Designing an antibody Fv against the MmcQ-like protein of Porphyromonas

The target is the MmcQ-like protein from Porphyromonas: MNGISQIDELCRQLPYCEADAPFGPEVVTYRLSRRIFALLWLEHDPGMVSLKVNPDLIEPLLDRHSDLQPAFHLNKKHWIQLELPTSESEEWIARLLRHSYAQVWRKLPKVQQRLLPLGIEIYNQAQNEQDLL

The starting Fv, numbered sequentially along each chain, is: VH: QITLKESGPTLVKPTQTLTLTCTVSGFSLEDYIINWIRQPPGKALEWLGVIILPELTLYNAAFMSRLTITKDNSKNQVVLTMNNMDPVDTATYYCARNDDEIGRNYFAYWGQGTLVTVSS VL: DIQMTQSPSSLSASVGDRVTITCKASQDIYDWLAWYQQKPGKAPKLLIYDASSRFTGVPDRFSGSGYGTDFTFTISSLQPEDIATYFCQQVSFKSTTFGQGTKLEIK

Structure prediction before any mutation:
Amino acid sequence: MNGISQIDELCRQLPYCEADAPFGPEVVTYRLSRRIFALLWLEHDPGMVSLKVNPDLIEPLLDRHSDLQPAFHLNKKHWIQLELPTSESEEWIARLLRHSYAQVWRKLPKVQQRLLPLGIEIYNQAQNEQDLL
Amino acid sequence: QITLKESGPTLVKPTQTLTLTCTVSGFSLEDYIINWIRQPPGKALEWLGVIILPELTLYNAAFMSRLTITKDNSKNQVVLTMNNMDPVDTATYYCARNDDEIGRNYFAYWGQGTLVTVSS
Amino acid sequence: DIQMTQSPSSLSASVGDRVTITCKASQDIYDWLAWYQQKPGKAPKLLIYDASSRFTGVPDRFSGSGYGTDFTFTISSLQPEDIATYFCQQVSFKSTTFGQGTKLEIK
Repeated sequence: MNGISQIDELCRQLPYCEADAPFGPEVVTYRLSRRIFALLWLEHDPGMVSLKVNPDLIEPLLDRHSDLQPAFHLNKKHWIQLELPTSESEEWIARLLRHSYAQVWRKLPKVQQRLLPLGIEIYNQAQNEQDLL
Repeated sequence: QITLKESGPTLVKPTQTLTLTCTVSGFSLEDYIINWIRQPPGKALEWLGVIILPELTLYNAAFMSRLTITKDNSKNQVVLTMNNMDPVDTATYYCARNDDEIGRNYFAYWGQGTLVTVSS
Repeated sequence: DIQMTQSPSSLSASVGDRVTITCKASQDIYDWLAWYQQKPGKAPKLLIYDASSRFTGVPDRFSGSGYGTDFTFTISSLQPEDIATYFCQQVSFKSTTFGQGTKLEIK
């Protein structure tokens, strides 16, 4: 089962990832160029990670993955949460994290994108959204 | 020259919807989070919520059923909408931003505040 | 929800006095606490962050200490311009909450 430590490790492996905790000690935020792509809730029962997704994927994802839920206290048009620990494979979790990272990366100004060249590799890896379903 | 300014002052009747606009300058709204806080006369401050991105908002649970905060980066504006206003909602409303070096959500920069009065 | 209990609610002191104000959190907030000064008709000003760090431009007569649930704010030598209401603030995921304030007056 994949838990909080594995999510933290996978997030930090993404290029340019910066972690901080502006909203309190019980939640870690993971950022690309100051923009949040993941929130990891440390002291909840169950644990969870909130991720940004293409809005069109939210309902199909919720229908197909029992560990996914609508975002708690967040804008659920763009955010989904994964309960932890999860039986989903590390490979699938990594794809979901890359998807979230790509949602943030594609919205960066082109000047910033050019300063972050490793981000294009992650973005390209995340283009097949059917792999998440 | 970081500045925040709330629209108003505003008089609202009970049950009506309040709309307040926070206009910012001196920073890119895309890169920073904006909070709304209110202070009823003679009482403690109450945090209402924070908008981080157009699609990422956290609300105080006590207000979330009637509170919406939105962000328009091109206009440098954050908008608070609060439904079903009641006389107990009479307060000074502030928008505020944290400090970049600190990182944690403490309010280093405040608007001047705007009085909202709810009366029949 | 984390409640912040501040004491005293009001305080009178003379110029030059050492002033101490406390905040108590209903649960462990580590060092996630700030102190603010608010003068009548004005927005609060941030003085202390992370329980003990002074914000930029804040005079060194203002200090804070504490960790966990019990926090102290001190003015080492009260000045006439320090007449204000002082608030603590905690930050947590579910909410940010404030103490009810301490009104400081000069005798």

Every structure and binding effect described here is a computational prediction, not a measurement.

1. Which direction does binding move with phenylalanine in place of light Trp32? Upward, the prediction says. The starting design has no reliable pose, so the tryptophan's contacts are unknown. The phenylalanine, in CDR-L1, rests against target Ala21, Gly24 and Pro25, and its smaller nonpolar ring may fit that loop more easily. This variant becomes the template, the best design so far, on which further mutations are made.

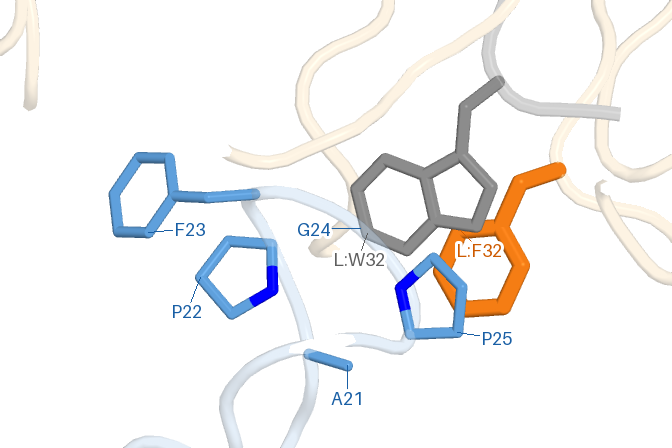
Phenylalanine (orange) in place of light Trp32 (gray), with target residues Ala21 to Pro25 (blue). The close-ups each come from a single predicted structure, whose polar contacts are dashed; the discussion ignores those that don't recur across predictions.

2. Does aspartate in place of heavy Glu55 make the antibody bind better? No, predicted binding stays about the same. In CDR-H2, the glutamate touches target Asn75 and Trp79 and hydrogen-bonds to both, backbone to backbone in the case of Asn75. The shorter aspartate keeps only the packing against Asn75, and heavy Glu30 leaves target Arg35. These losses seem to cost little, and the template stands.

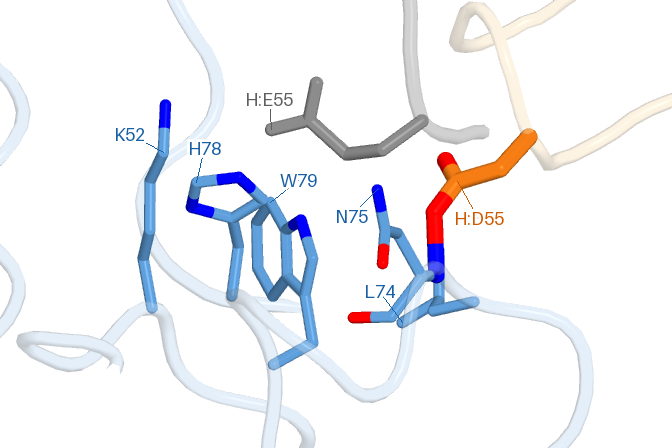
Aspartate in place of heavy Glu55, with target Lys52, Asn75, His78 and Trp79.

3. Up, down or flat: binding with glutamate in place of heavy Leu53, aspartate in place of heavy Glu55 and lysine in place of heavy Gly103? Up, as modelled. In CDR-H2, Leu53 lies against target Trp79, whereas Glu53 forms a salt bridge with target Lys52 and a hydrogen bond to the backbone of target Ile36, which heavy Leu56 now also touches. Asp55 gives up the old glutamate's hydrogen bonds and sits against target Asn75 and His78. Lys103 in CDR-H3, like the glycine, only grazes the target. The new polar pairings are a plausible cause, but this variant cannot separate the mutations. All three enter the template.

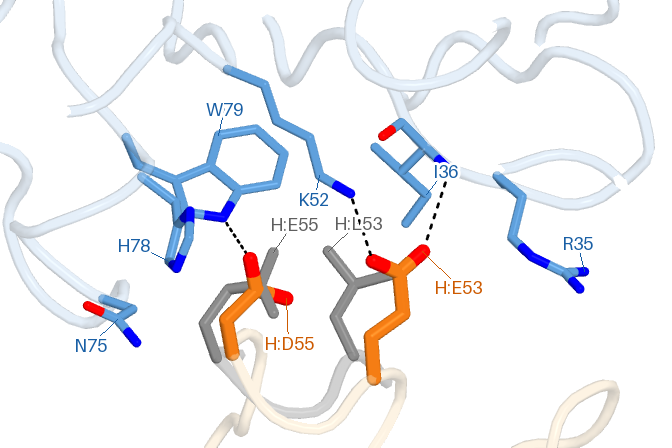
Glutamate in place of heavy Leu53 and aspartate in place of heavy Glu55, with target Ile36, Lys52, Asn75 and Trp79.

4. Can you tell whether arginine in place of heavy Tyr32 improves or worsens binding? It improves it, by prediction. The CDR-H1 tyrosine hardly reaches target Arg34, while the arginine lies against it. Arginines can stack, but their positive charges also repel, so the contacts do not clearly explain the gain. The template takes Arg32.

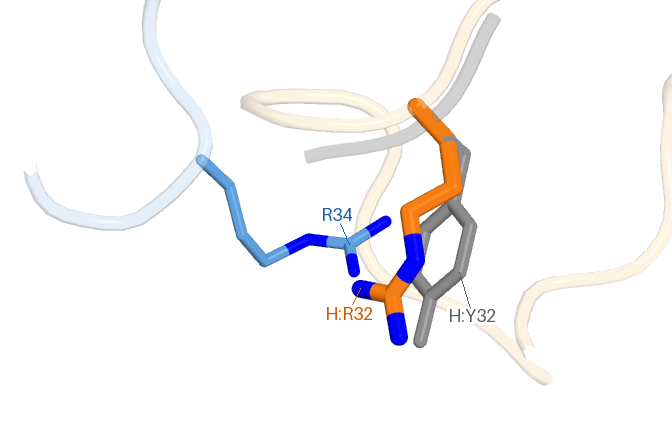
Arginine in place of heavy Tyr32, with target Arg34.

5. What consequence does isoleucine in place of light Ser92 have? Predicted binding becomes much weaker. The CDR-L3 serine skims target Phe23, Gly24 and Glu26; isoleucine presses against Pro25 and Glu26. The heavy chain gains contacts at target His73 and Leu74, but heavy Ile33 leaves Phe23, and salt bridges disappear between heavy Glu53 and target Lys52 and between heavy Asp100 and target Arg34. The added bulk may disturb the fit across the interface. The template keeps serine.

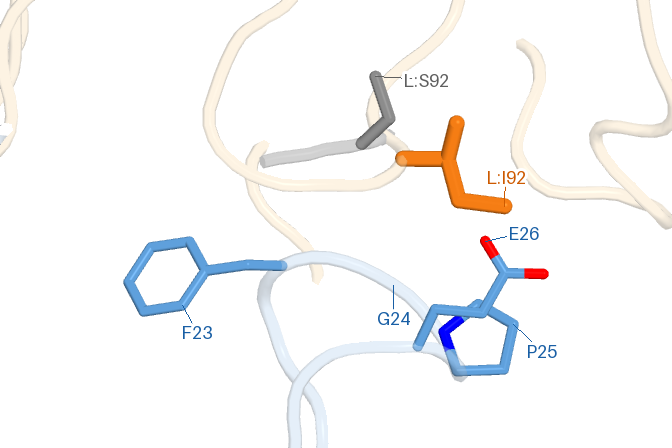
Isoleucine in place of light Ser92, with target Phe23 to Glu26.

6. Which direction does binding move with isoleucine in place of light Val91? Nowhere; the prediction stays flat. At this CDR-L3 position both branched, nonpolar side chains lean on target Phe23, and the extra carbon seems to add nothing. Valine stays.

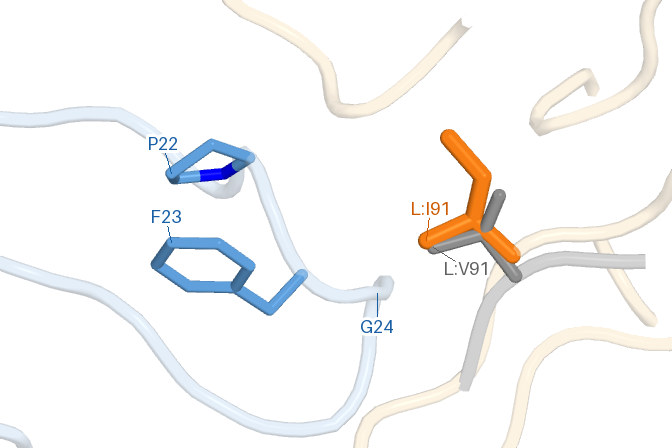
Isoleucine in place of light Val91, with target Pro22, Phe23 and Gly24.

7. Does leucine in place of heavy Glu53 make the antibody bind better? No, it is predicted to bind far worse. The glutamate touches target Arg35, hydrogen-bonds to the Ile36 backbone and pairs with Lys52. Leucine's side chain can make neither polar bond. The pose shifts, leaving it against target Asp8 and Val28, while heavy Asp55 and Leu56 lose their hold on target Trp79. This lone reversal suggests that Glu53 anchors CDR-H2, and the template retains it.

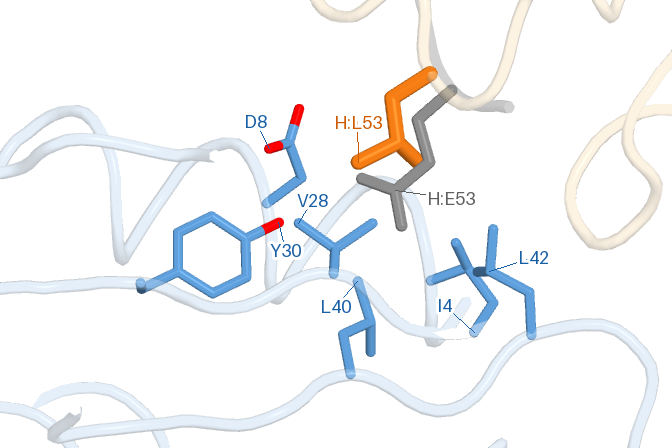
Leucine in place of heavy Glu53, with the old binder laid onto the new pose, beside target Ile4, Asp8, Val28 and Tyr30.

8. Up, down or flat: binding with isoleucine in place of heavy Asp55? Flat, as computed. In the current template the aspartate has a salt bridge to target Lys52. Isoleucine loses it but preserves the packing against target Asn75 and His78 and the backbone hydrogen bond to Trp79. Charge therefore looks dispensable at this position. The template is unchanged.

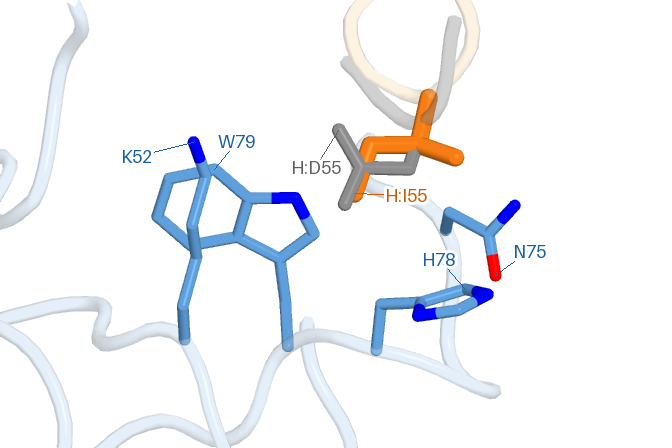
Isoleucine in place of heavy Asp55, with target Lys52, Asn75, His78 and Trp79.

9. Can you tell whether serine in place of light Val91 improves or worsens binding? It worsens predicted binding greatly. Valine sits against target Phe23, whereas the small, polar serine only brushes Pro22, Phe23 and Gly24. Heavy Asp100 also loses its salt bridge to target Arg34. Since isoleucine is tolerated, the likely need is a nonpolar surface that reaches the ring. The mutation is dropped.

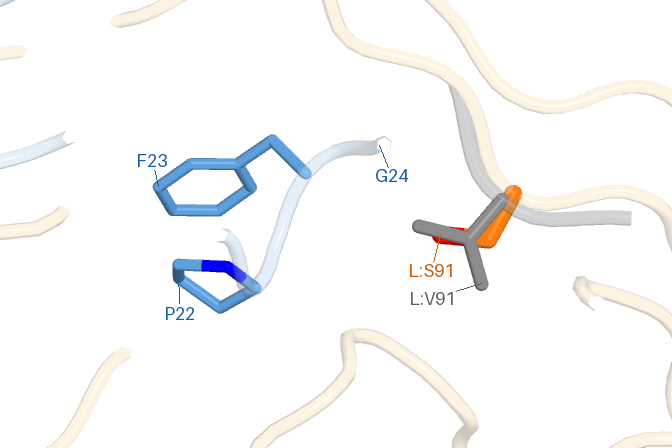
Serine in place of light Val91, with target Pro22, Phe23 and Gly24.

10. What consequence does isoleucine in place of heavy Val50 have? Essentially none; modelled binding is about unchanged. The CDR-H2 valine scarcely meets target Phe23, and isoleucine closes the gap. However, the salt bridge from heavy Asp100 to target Arg34 is lost, so gain and loss may cancel. The template keeps valine.

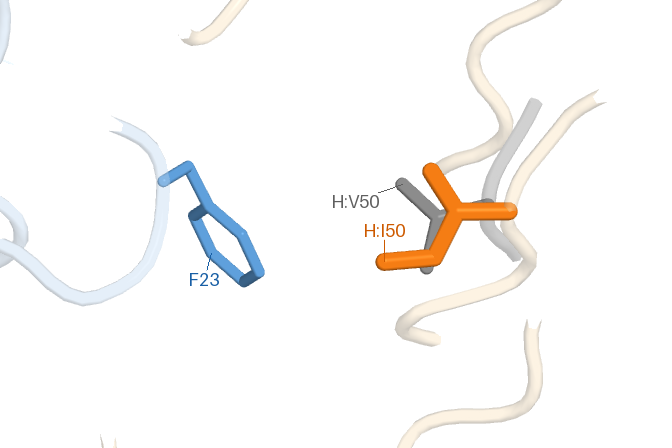
Isoleucine in place of heavy Val50, with target Phe23.

11. Which direction does binding move with phenylalanine in place of heavy Leu58? Upward, in the prediction. The CDR-H2 leucine contacts target Phe23; phenylalanine reaches Trp41 as well, and heavy Val50 settles against Phe23. Heavy Asp55 trades its salt bridge with target Lys52 for hydrogen bonds to Asn75 and Trp79, while light Phe93 loses a backbone hydrogen bond to target Glu26. The larger ring probably covers this aromatic patch more fully. Phe58 joins the template.

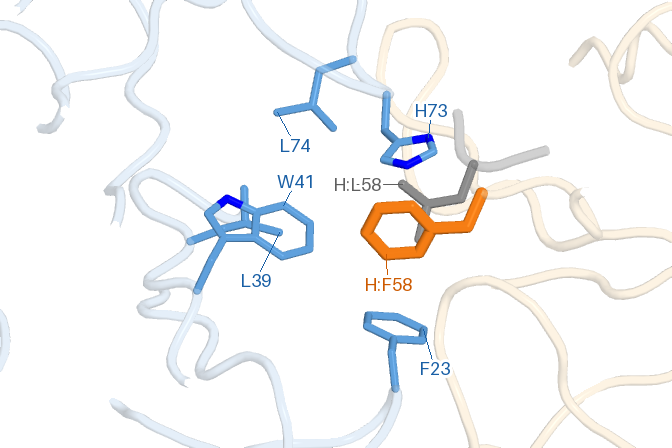
Phenylalanine in place of heavy Leu58, with target Phe23, Leu39, Trp41, His73 and Leu74.

12. Does glycine in place of heavy Lys103 make the antibody bind better? No, computed binding stays about the same. The lysine only grazes target Asp20 and Pro22, and glycine grazes Pro22. Heavy Asp55 loses hydrogen bonds to target Asn75 and Trp79 at no evident cost. Lys103 thus appears to be a passenger in variant 3, though it remains in the template.

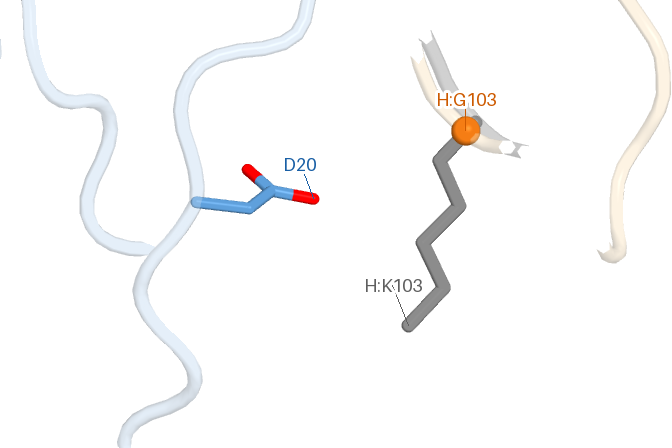
Glycine in place of heavy Lys103, with target Asp20.

13. Up, down or flat: binding with leucine in place of light Val91? Flat, by prediction. Valine here touches target Phe23 and Gly24, and leucine keeps only Phe23. Other contacts reshuffle, with light Phe93 regaining its bond to target Glu26 and heavy Val50 leaving Phe23. Valine, isoleucine and leucine all seem to supply the nonpolar contact that serine cannot. The template stands.

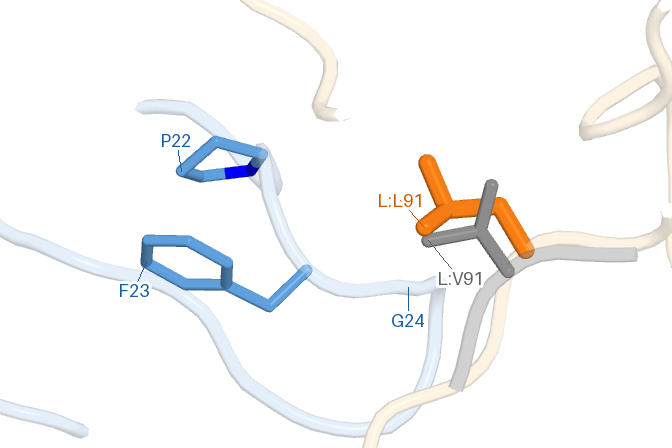
Leucine in place of light Val91, with target Pro22, Phe23 and Gly24.

14. Can you tell whether glutamate in place of heavy Asp31, tyrosine in place of heavy Arg104 and histidine in place of heavy Asn105 together improve or worsen binding? They worsen it sharply, as modelled. In CDR-H1, the salt bridge from position 31 switches from target Arg35 to Arg34. In CDR-H3, where Arg104 makes little contact, Tyr104 lies against target Pro22 and Phe23 and hydrogen-bonds to target Arg31 and the Pro22 backbone. His105 still touches Phe23 but lacks the asparagine's backbone bond to Pro22. Despite gains elsewhere, heavy Ile33 and Val50 both leave Phe23, which may explain the fall. No single mutation can be blamed, and none is kept.

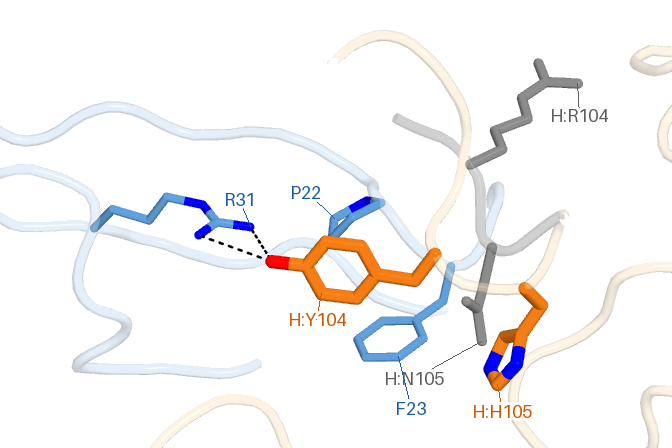
Tyrosine in place of heavy Arg104 and histidine in place of heavy Asn105, with the old binder laid onto the new pose, beside target Pro22, Phe23 and Arg31.

15. What consequence does histidine in place of light Phe32 have? Binding is predicted to become much weaker. Phenylalanine spans target Ala21, Gly24 and Pro25, but histidine holds only Pro25, and heavy Asp31 loses its salt bridge to target Arg35. Tryptophan also trails phenylalanine, so the loop seems to prefer a nonpolar ring of intermediate size. Phenylalanine stays.

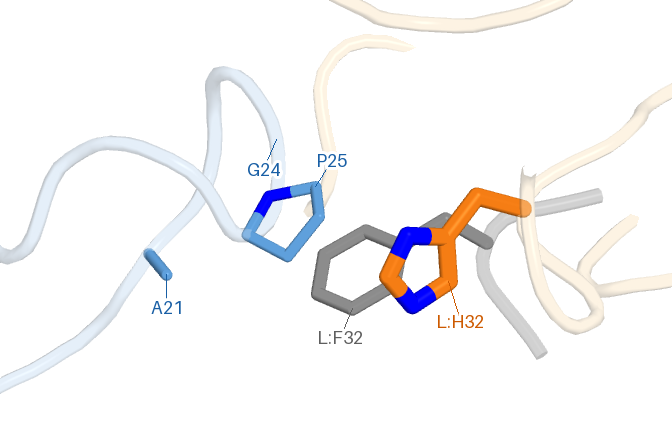
Histidine in place of light Phe32, with target Ala21, Gly24 and Pro25.

16. Which direction does binding move with phenylalanine in place of heavy Glu53? Steeply downward, in the prediction. The salt bridge to target Lys52 and the hydrogen bond to the Ile36 backbone vanish, and the ring makes only glancing contact with Ile36. Heavy Asp31 and Val50 also lose their packing against target Arg34 and Phe23, respectively. As with leucine, nonpolar bulk apparently cannot replace the carboxylate. The template keeps glutamate.

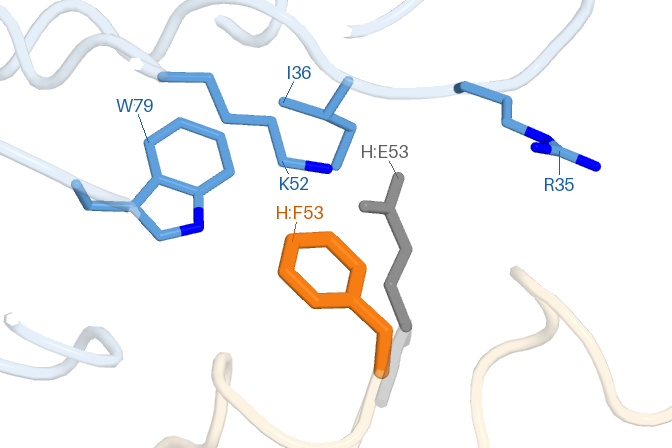
Phenylalanine in place of heavy Glu53, with target Arg35, Ile36, Lys52 and Trp79.

The best design overall is variant 11, carrying light Phe32 and heavy Arg32, Glu53, Asp55, Phe58 and Lys103. Its interface is confidently modelled, and it is predicted to bind far better than the start: VH: QITLKESGPTLVKPTQTLTLTCTVSGFSLEDRIINWIRQPPGKALEWLGVIIEPDLTFYNAAFMSRLTITKDNSKNQVVLTMNNMDPVDTATYYCARNDDEIKRNYFAYWGQGTLVTVSS VL: DIQMTQSPSSLSASVGDRVTITCKASQDIYDFLAWYQQKPGKAPKLLIYDASSRFTGVPDRFSGSGYGTDFTFTISSLQPEDIATYFCQQVSFKSTTFGQGTKLEIK

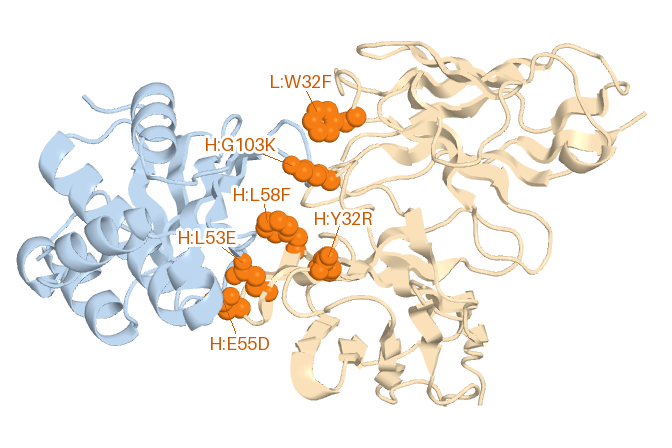
The final complex, with the target pale blue, the binder pale orange and the side chains that differ from the start as orange spheres.

What, then, does this target want from a binder? The predictions favor a nonpolar cradle around target Phe23, built from heavy Ile33, Val50, Ile52 and Phe58, which also reaches target Trp41, plus valine, isoleucine or leucine at light 91. Along the same target loop they favor phenylalanine at light 32 and a small serine at light 92, while heavy Asn105 and light Phe93 supply backbone hydrogen bonds.

They also favor glutamate at heavy 53, facing target Lys52 and the Ile36 backbone. Heavy Glu30, Asp31 and Asp100 pair with target Arg34 and Arg35, although arginine beats tyrosine at heavy 32 for unclear reasons. Heavy 55 and 103 tolerate the alternatives tried. The predictions warn against nonpolar residues at heavy 53, serine at light 91, isoleucine's bulk at light 92, histidine or tryptophan at light 32, and the combination of heavy Glu31, Tyr104 and His105.